# Supplementary Note: Stepwise Changes to a Three-Helix Minibinder Against an Rrf2 Family Regulator

## Sequences and site

The target was an Rrf2 family transcriptional regulator from Gammaproteobacteria; proteins of this family bind DNA.

Target sequence: MSNSNTQFSIAVHILVGIAKYGKVNSSELAGSVNANPIFIKRILAKLSSSGLISSSSGRNGGSVLARQAENITLLDVYKAVDAPKAFMVHSYPKNMSCKISTHIQPAMDEVLDDVQTVLEEKLKSESIQDMLKKVAQRG

Starting binder, 77 residues: SRRRRRRRERLERRIDRLERRMARESSLSDEEFNRAADEAAERVQRVVQRYYGGRASEDILYALYREFLAEEIAAAQ

In silico complex, binder last:
């Protein structure tokens, strides 16, 4: 089961929330994101170890951005949560003696690498600040 | 509330202790352990959504995570 695309979207949600409010704690995030606190804790740890947030504990604890929102790209987040590639190539049994089944995986690998490159370039061009602006424009 | 915050903080400390202990007792690398822990946390999310209406007590969350983490570590070793 893939958990990385879910983690990516939740991580972006978390970072936009921090950018908007300045500091948020795990209770506020759990209510907003509809995810259990263990899952959120693991996402926050990845964001912290990647240098995207700083967290503190206690009464006034919470998470703050470690960089300005315009300097955190969606690619930074994608890598921080180790999100899987957008597409997976299926395996065909090569012992079927079919030239298509023999060569389809390498041909598909080339196409999907190009798609992944375009995806990563798009994510690199978008920041958490850009996402905050998009949310604000729809409100 | 103050009580909900304290319970969540207590859960987080219990999870930290559990993860340190199980990582120490396992043969997994840090990367392998983190993949097992991520999968266990995802399984907790699926169970809570499907069988607990999306909300479970801290004790239930801990028990599920402990069980799933042990299973994921065993499968990876």
């Amino acid at each position: 089961m893939s958990n990385s695309n879910t983690q990516f979207s939740i991580a972006v949600h978390i970072l936009v929330g921090i950018a908007k409010y300045g500091k948020v704690n795990s209770s506020e995030l759990a209510g907003s994101v509809n995810a259990n606190p263990i899952f959120i804790k693991r996402i926050l740890a990845k964001l912290s170890s990647s240098g995207l947030i700083s967290s503190s504990s206690g009464r006034n604890g919470g998470s703050v951005l470690a960089r300005q929102a315009e300097n955190i790209t969606l690619l930074d987040v994608y890598k921080a949560v180790d999100a899987p590639k957008a597409f997976m190539v299926h395996s065909y049994p090569k012992n079927m003696s079919c030239k298509i089944s023999t060569h389809i995986q390498p041909a598909m690998d080339e196409v999907l690498d190009d798609v992944q490159t375009v995806l990563e370039e798009k994510l690199k061009s978008e920041s958490i600040q850009d996402m905050l602006k998009k949310v604000a424009q729809r409100g | 509330s103050r009580r909900r915050r304290r319970r969540r903080e207590r859960l987080e400390r219990r999870i930290d202790r559990l993860e340190r202990r199980m990582a120490r007792e396992s043969s997994l690398s840090d990367e392998e352990f983190n993949r097992a822990a991520d999968e266990a946390a995802e399984r907790v999310q699926r169970v809570v959504q499907r069988y607990y209406g999306g909300r479970a007590s801290e004790d239930i969350l801990y028990a599920l995570y402990r069980e799933f983490l042990a299973e994921e570590i065993a499968a990876a070793q």

Every structure below, and every rise, fall or absence of change in affinity, is a computational estimate, not a measurement.

The starting binder was modelled with three helices against a mixed surface. The target offered serines S26 and S27, an apolar stretch at P37, I38 and F39, and a basic patch of K41, R42 and K46. From binder helix 1, R8 hydrogen-bonded to S27, E12 to S26, and D16 and E19 formed salt bridges with K41 and R42. I15 lay against I38 and K41, while R5 sat against R59 despite their like charges. From helix 2, N34 hydrogen-bonded to R42, D38 bridged R42 and K46, and A37, A41, E42 and Q45 filled in around R42, F39, A35 and N36. Helix 3 added L61 on P37 and Y65 on I38.

Each step altered the current lead, and its changes were carried forward only if the predicted ranking improved.

## Step 1: E39K + L61W

Flag on E39K + L61W: possible large affinity loss, by prediction. L61, on helix 3, had rested on the target's P37, while E39, on helix 2, only grazed M1. The model gave no reliable placement for the variant, so its new contacts could not be read. Tryptophan is much bulkier than leucine and may have fitted poorly beside P37, though the charge reversal at 39 was not tested apart.

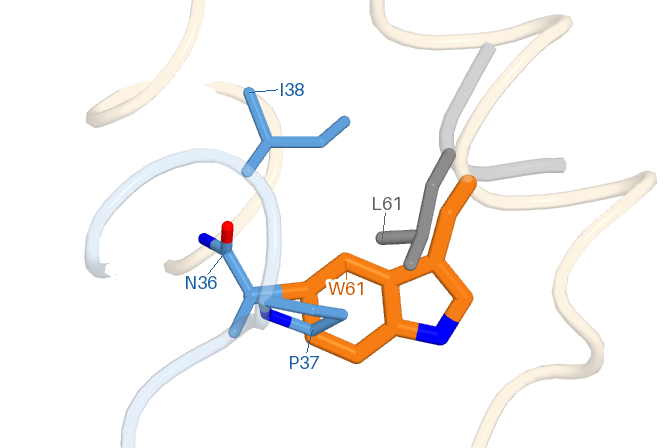
Close-up of L61W near target N36, P37 and I38, with the old side chain gray, the new one orange and the target's residues blue. Throughout, dashed lines are the polar contacts of just the one model drawn; only those that persist from model to model count as bonds in the text.

## Step 2: E12W + D38W + E42Y + Y65T

Mutant E12W + D38W + E42Y + Y65T: predicted target binding was greatly diminished. The changes removed E12's hydrogen bond to S26, D38's salt bridges with R42 and K46, E42's packing on F39 and Y65's packing on I38. No dependable pose replaced them. The likeliest reason was the loss of acids facing a basic patch, but four changes came together and none can be singled out.

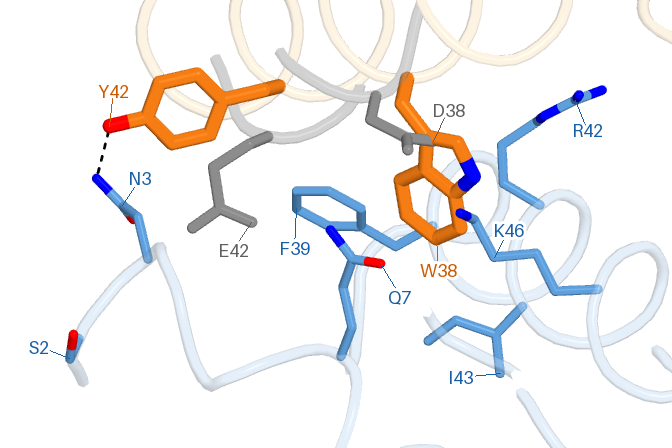
Close-up of D38W and E42Y, with target S2, N3, Q7, F39, R42, I43 and K46.

## Step 3: R8N + L11I

Following R8N + L11I, the complex with the target was predicted to be about equally stable, and the lead stayed as it was. On helix 1, N8 lost R8's hydrogen bond to S27 and held no lasting contact. I11 packed on I38, which L11 had only brushed, and E19 gained a salt bridge with K41. These gains may have offset the loss at 8, which suggests that the arginine was not essential.

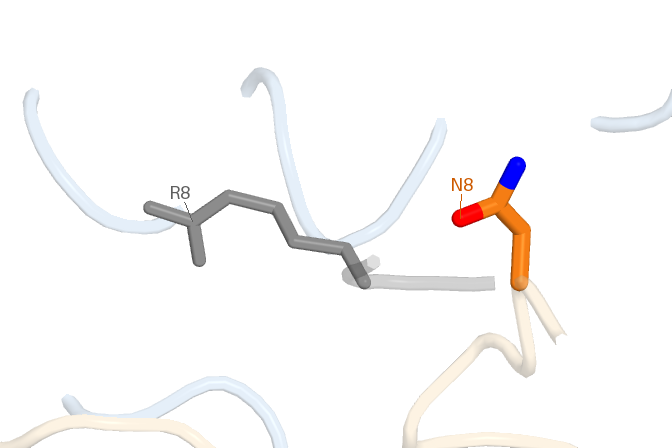
Close-up of R8N, with the old binder laid onto the new pose and no target residue near enough to be drawn.

## Step 4: R5N + Y65D

Flag on R5N + Y65D: possible affinity loss, by prediction. R5, on helix 1, had packed on R59, and Y65, on helix 3, had packed on I38. The variant's pose was too uncertain to show what followed. Aspartate is charged and lacks tyrosine's aromatic ring, so it was probably a poor partner for apolar I38; the share of R5N remained unknown.

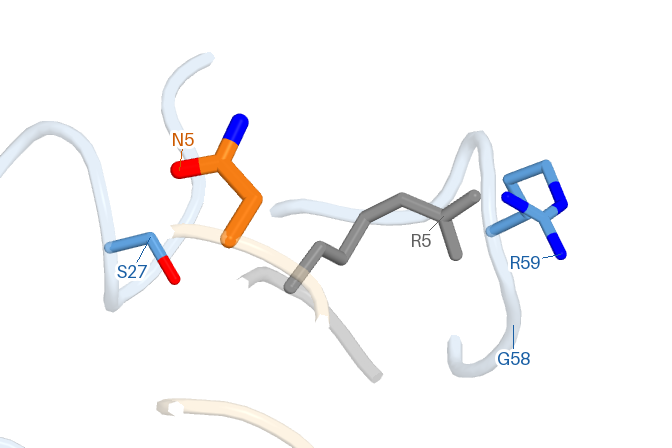
Close-up of R5N, with target S27, G58 and R59.

## Step 5: D16N + R46F + Q49N + Y65L

Mutant D16N + R46F + Q49N + Y65L: predicted target binding was greatly diminished. D16, on helix 1, had formed a salt bridge with K41, and Y65 had covered I38. R46 and Q49, on helix 2, had made only marginal contact with M1 and N34. The new arrangement could not be trusted. Asparagine carries no charge to pair with K41, a plausible contributor among the four changes.

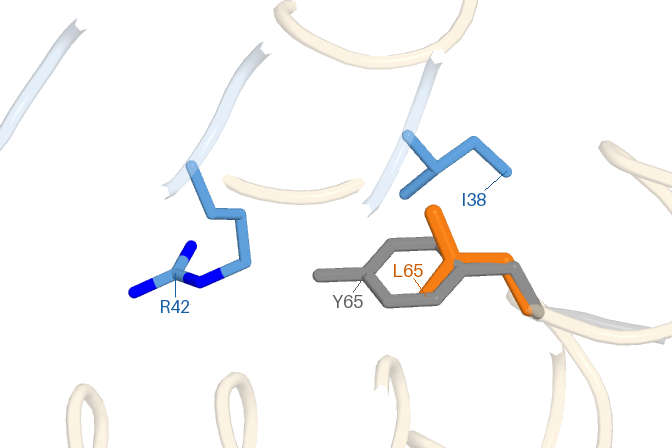
Close-up of Y65L, with the variant laid onto the earlier design's pose and target I38 and R42 drawn.

## Step 6: R8P + E12Q + D38A + L61F

Following R8P + E12Q + D38A + L61F, the complex with the target was predicted to be far less stable. The changes touched R8's contact with S27, E12's with S26 and K41, D38's salt bridges with R42 and K46, and L61's packing on P37. No convincing pose emerged. Proline tends to disrupt helices, and two acids were lost as well, so several causes were possible.

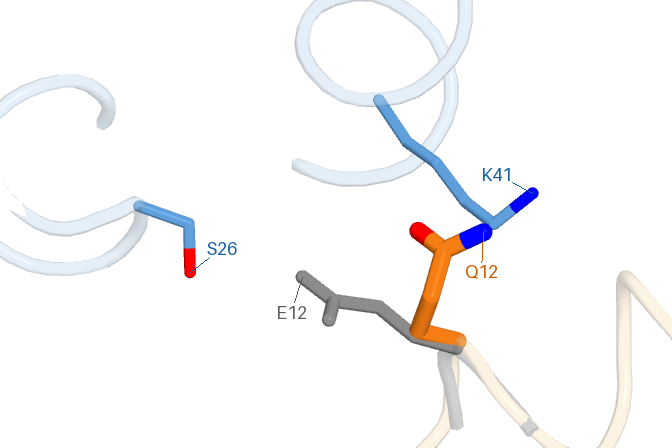
Close-up of E12Q, with the variant laid onto the earlier design's pose and target S26 and K41 drawn.

## Step 7: R5N + L61F

Flag on R5N + L61F: possible large affinity loss, by prediction. R5 had lain against R59, and L61 against P37. Neither replacement could be placed with confidence. Phenylalanine kept the apolar character at 61 but changed its size and shape, which may have mattered; R5N was again present, so the two effects stayed entangled.

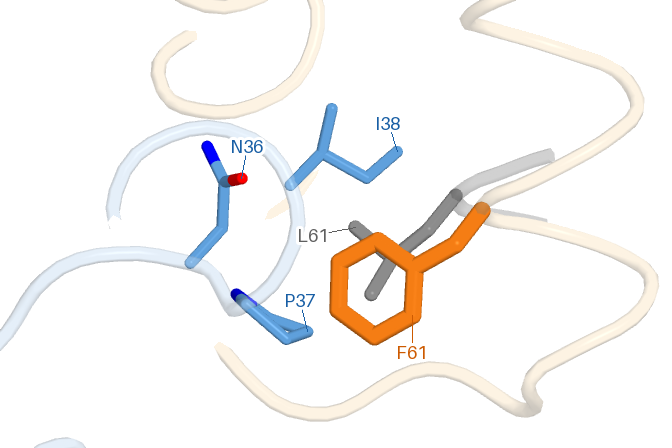
Close-up of L61F, with target N36, P37 and I38.

## Step 8: R8Q + E19D

Mutant R8Q + E19D: predicted target binding was preserved, and neither change was kept. Q8 hydrogen-bonded to S26, including its backbone, and packed on S27 and P37. D19, one carbon shorter than glutamate, had only slight contact with R42 where E19 had made a salt bridge. R5 also came to rest on N25. Gains at 8 may have balanced the weakened charge pair at 19.

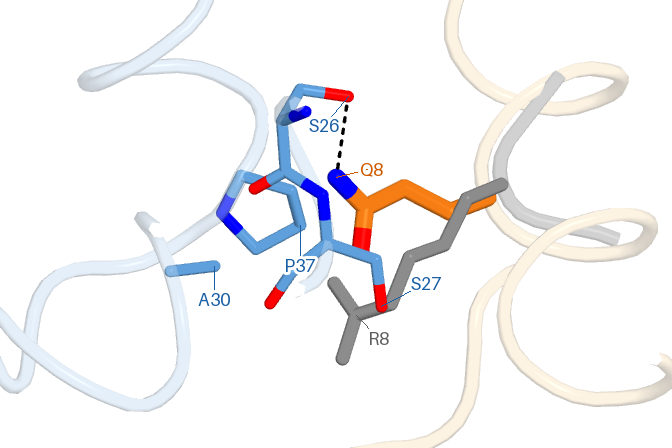
Close-up of R8Q, with target S26, S27, A30 and P37.

## Step 9: E12Q + D16A + E39K + Q49H

Following E12Q + D16A + E39K + Q49H, the complex with the target was predicted to be far less stable. E12 had contacted S26 and K41, and D16 had bridged K41; E39 and Q49 had been peripheral. The model settled on no clear interface. Three acids were removed from a binder facing basic residues, and weaker charge attraction was a reasonable, though unisolated, explanation.

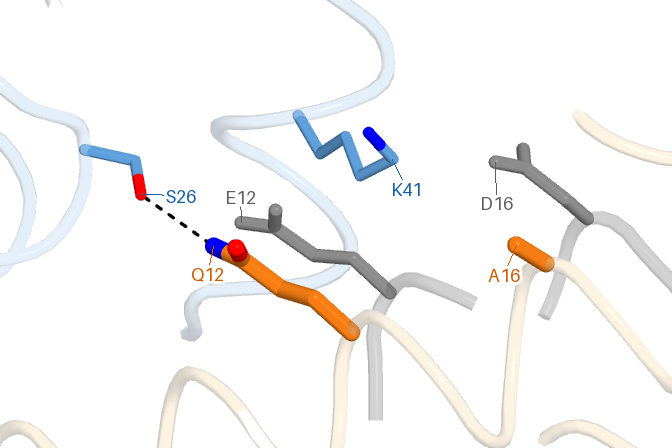
Close-up of E12Q and D16A, with target S26 and K41.

## Step 10: E12K + D16E + A37P + D38Q

Flag on E12K + D16E + A37P + D38Q: possible large affinity loss, by prediction. K12 put a positive charge where E12 had met K41, and Q38 gave up the charge that had paired with R42 and K46. D16E kept its charge, while A37P placed a proline within helix 2, where A37 had packed on R42. With the pose unresolved, like-charge repulsion and helix disruption were both candidates.

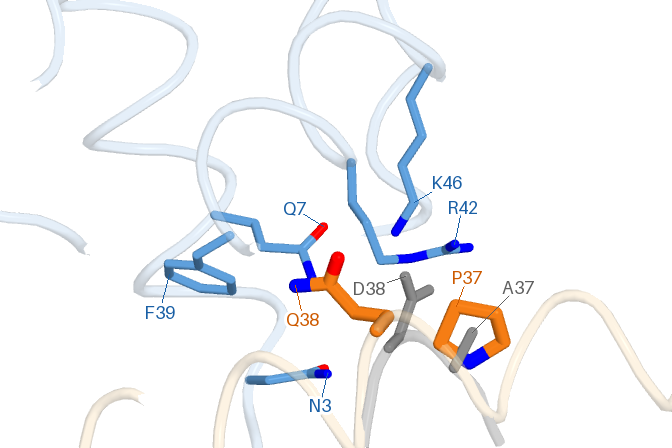
Close-up of D38Q and A37P, with the variant laid onto the earlier design's pose and target N3, Q7, F39, R42 and K46 drawn.

## Step 11: R8S + N34Y + D38E + E39L

Mutant R8S + N34Y + D38E + E39L: predicted target binding was diminished. R8 had bonded to S27, N34 to R42, and D38 to R42 and K46. The model offered no firm view of the replacements. D38E preserved the charge, so charge loss at 38 could not be the reason; bulky Y34 may have fitted badly, but that is unproven.

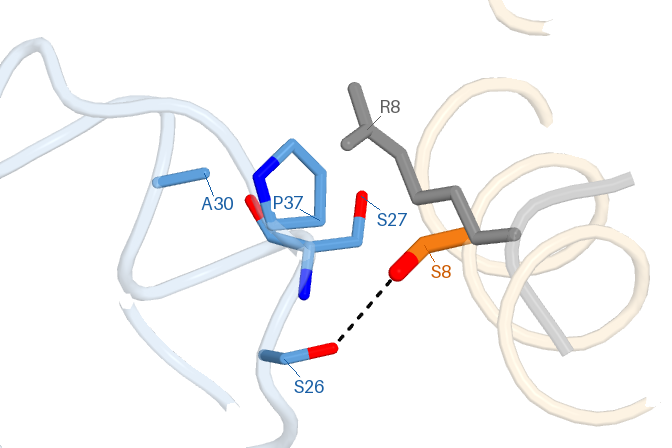
Close-up of R8S, with target S26, S27, A30 and P37.

## Step 12: D38R + R46W

Following D38R + R46W, the complex with the target was predicted to be far less stable. D38 had formed salt bridges with R42 and K46, whereas R46 had scarcely reached M1. The variant's pose was unreliable. R38 would have set a positive charge against two others, so repulsion was a likely reason, with R46W's part unknown.

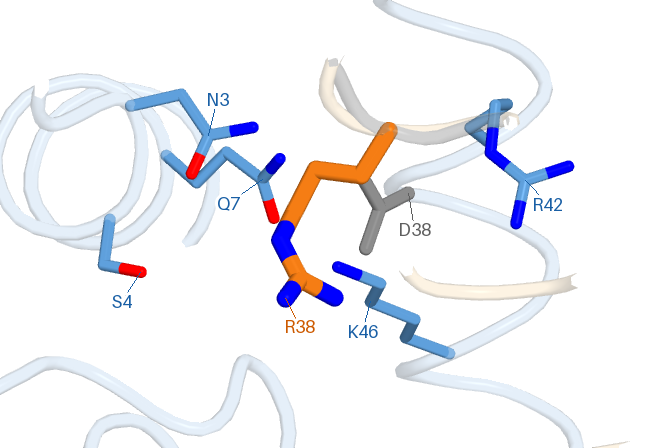
Close-up of D38R, with the variant laid onto the earlier design's pose and target N3, S4, Q7, R42 and K46 drawn.

## Step 13: R8V + E39R

Flag on R8V + E39R: possible affinity gain, by prediction. Both changes were carried forward. V8 gave up the hydrogen bond to S27 but packed on S27 and P37, and L61 now also touched N36. R39 held no steady contact, so its contribution was unclear. A small apolar side chain probably suited the surface beside P37.

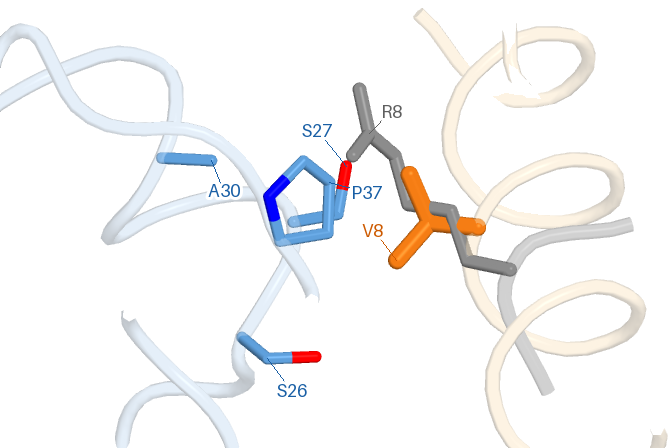
Close-up of R8V, with target S26, S27, A30 and P37.

## Step 14: V8M + D16W + Q45H + R46G

Mutant V8M + D16W + Q45H + R46G: predicted target binding was greatly diminished. V8 had packed on S27 and P37, D16 had bridged K41, and Q45 had packed on A35 and F39 while hydrogen-bonding to N36. R46 had no steady contact. No sound pose was available. Losing D16's charge was one probable cause; glycine, which loosens helices, was another.

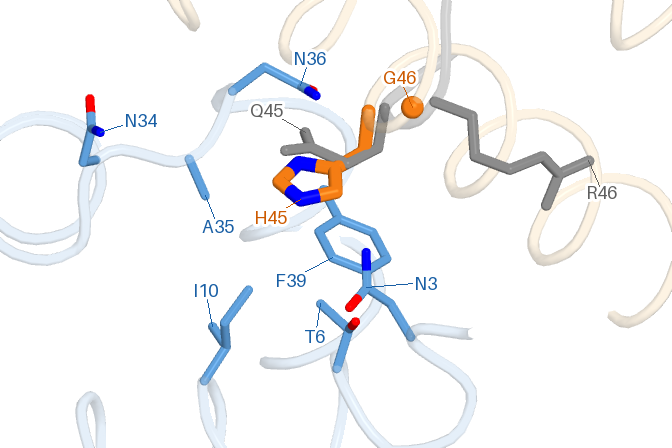
Close-up of Q45H and R46G, with target N3, T6, I10, N34, A35, N36 and F39.

## Step 15: E32Q + E42D + V44L + Q45H

Following E32Q + E42D + V44L + Q45H, the complex with the target was predicted to be more stable. All four changes, on helix 2, joined the current lead. D42 gained a hydrogen bond to Q7 but left F39, L44 packed on N36 and I38, and H45 kept A35 and F39 while losing its bonds to N36. L11 reached P37, E19 lost R42, and Q32 touched nothing steadily. The larger apolar L44 was a plausible contributor.

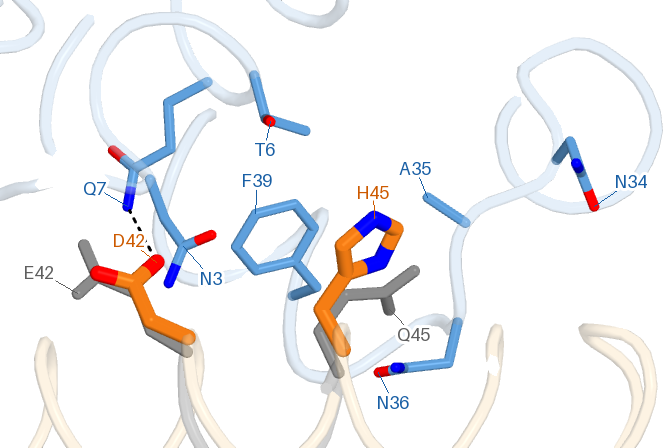
Close-up of Q45H and E42D, with target N3, T6, Q7, N34, A35, N36 and F39.

## Step 16: V8L + D42E

Flag on V8L + D42E: possible affinity loss, by prediction. L8 kept S27 and P37 but lost S26; E42 regained F39 but lost its bond to Q7. E19 bridged R42 again, A41 packed on F39 and L61 on P37, yet L11 left P37 and I38, and N34 lost R42. The contacts were mixed and did not settle the cause.

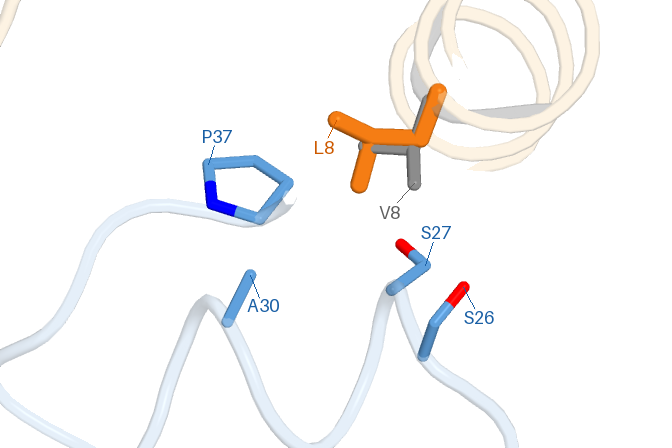
Close-up of V8L, with target S26, S27, A30 and P37.

## Step 17: E9R + E31R + N34D + A37I

Mutant E9R + E31R + N34D + A37I: predicted target binding was enhanced, and all four changes were carried forward. R9 packed on G58, D34 replaced N34's hydrogen bonds with a salt bridge to R42, and I37 packed on R42, which A37 had hardly met. D38 added contacts with Q7 and R42, while L11 lost P37. R31 had no steady contact. The new opposite-charge pair at D34 probably helped.

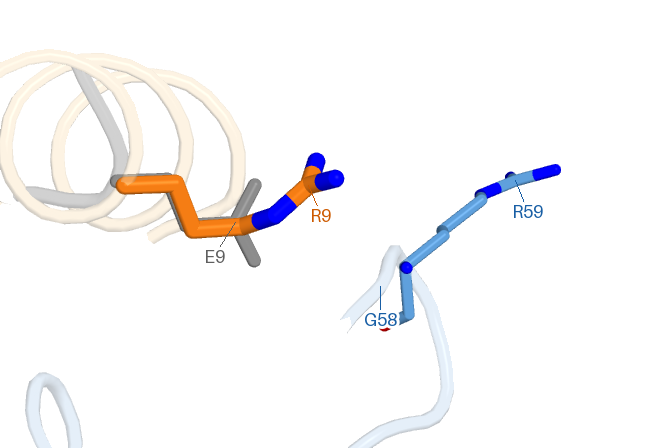
Close-up of E9R, with target G58 and R59.

## Step 18: D34N + D42E + L44V + Q49E

Following D34N + D42E + L44V + Q49E, the complex with the target was predicted to be far less stable. N34 lost the salt bridge with R42, and V44 lost its packing on N36 and I38. E42 kept Q7 and added F39, E49 stayed marginal at N34, and L11 left I38. Losing a charge pair and apolar contact together offered a reasonable explanation.

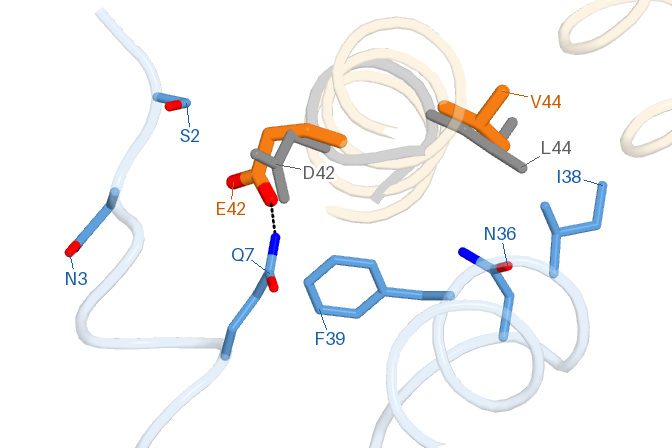
Close-up of D42E and L44V, with target S2, N3, Q7, N36, I38 and F39.

## Final design

The lead from step 17 remained the overall best, with a large predicted gain over the start and a confidently modelled interface. It carried R8V, E9R, E31R, E32Q, N34D, A37I, E39R, E42D, V44L and Q45H.

Final binder: SRRRRRRVRRLERRIDRLERRMARESSLSDRQFDRAIDRAADRLHRVVQRYYGGRASEDILYALYREFLAEEIAAAQ

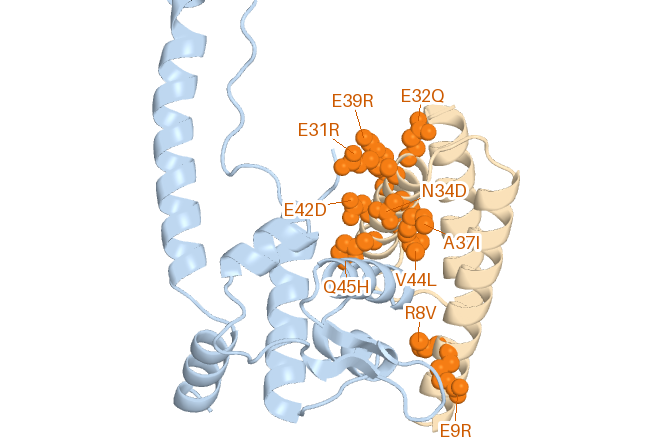
The whole final complex, with the target pale blue, the binder pale orange and the side chains that differ from the start as orange spheres.

## What this target wants from a binder

The predictions favored acids facing the basic patch: D16 and E19 toward K41, and D34 and D38 toward R42, with D38 also reaching K46. Every step that altered D16 or D38 lost ground, even when the charge was kept, though always alongside other changes. E12, between S26 and K41, showed the same pattern. E19D was tolerated in a neutral pair.

Against P37 and I38, they favored fitted apolar side chains: V8, L11, I15, L44, L61 and Y65. Position 8 accepted asparagine or glutamine without clear loss, while the steps with leucine or methionine there fell. Replacements at 61 and 65 appeared only in losing steps. At the edges, R9 on G58, D42 on Q7 and H45 on A35 and F39 belonged to improving steps, but their separate worth was not isolated.

The predictions advised against positive or neutral side chains in place of the key acids, proline within the contacting helices, and bulkier aromatics at 61. The gains at 31, 32 and 39 came without steady contacts, so those positions offer no firm lesson.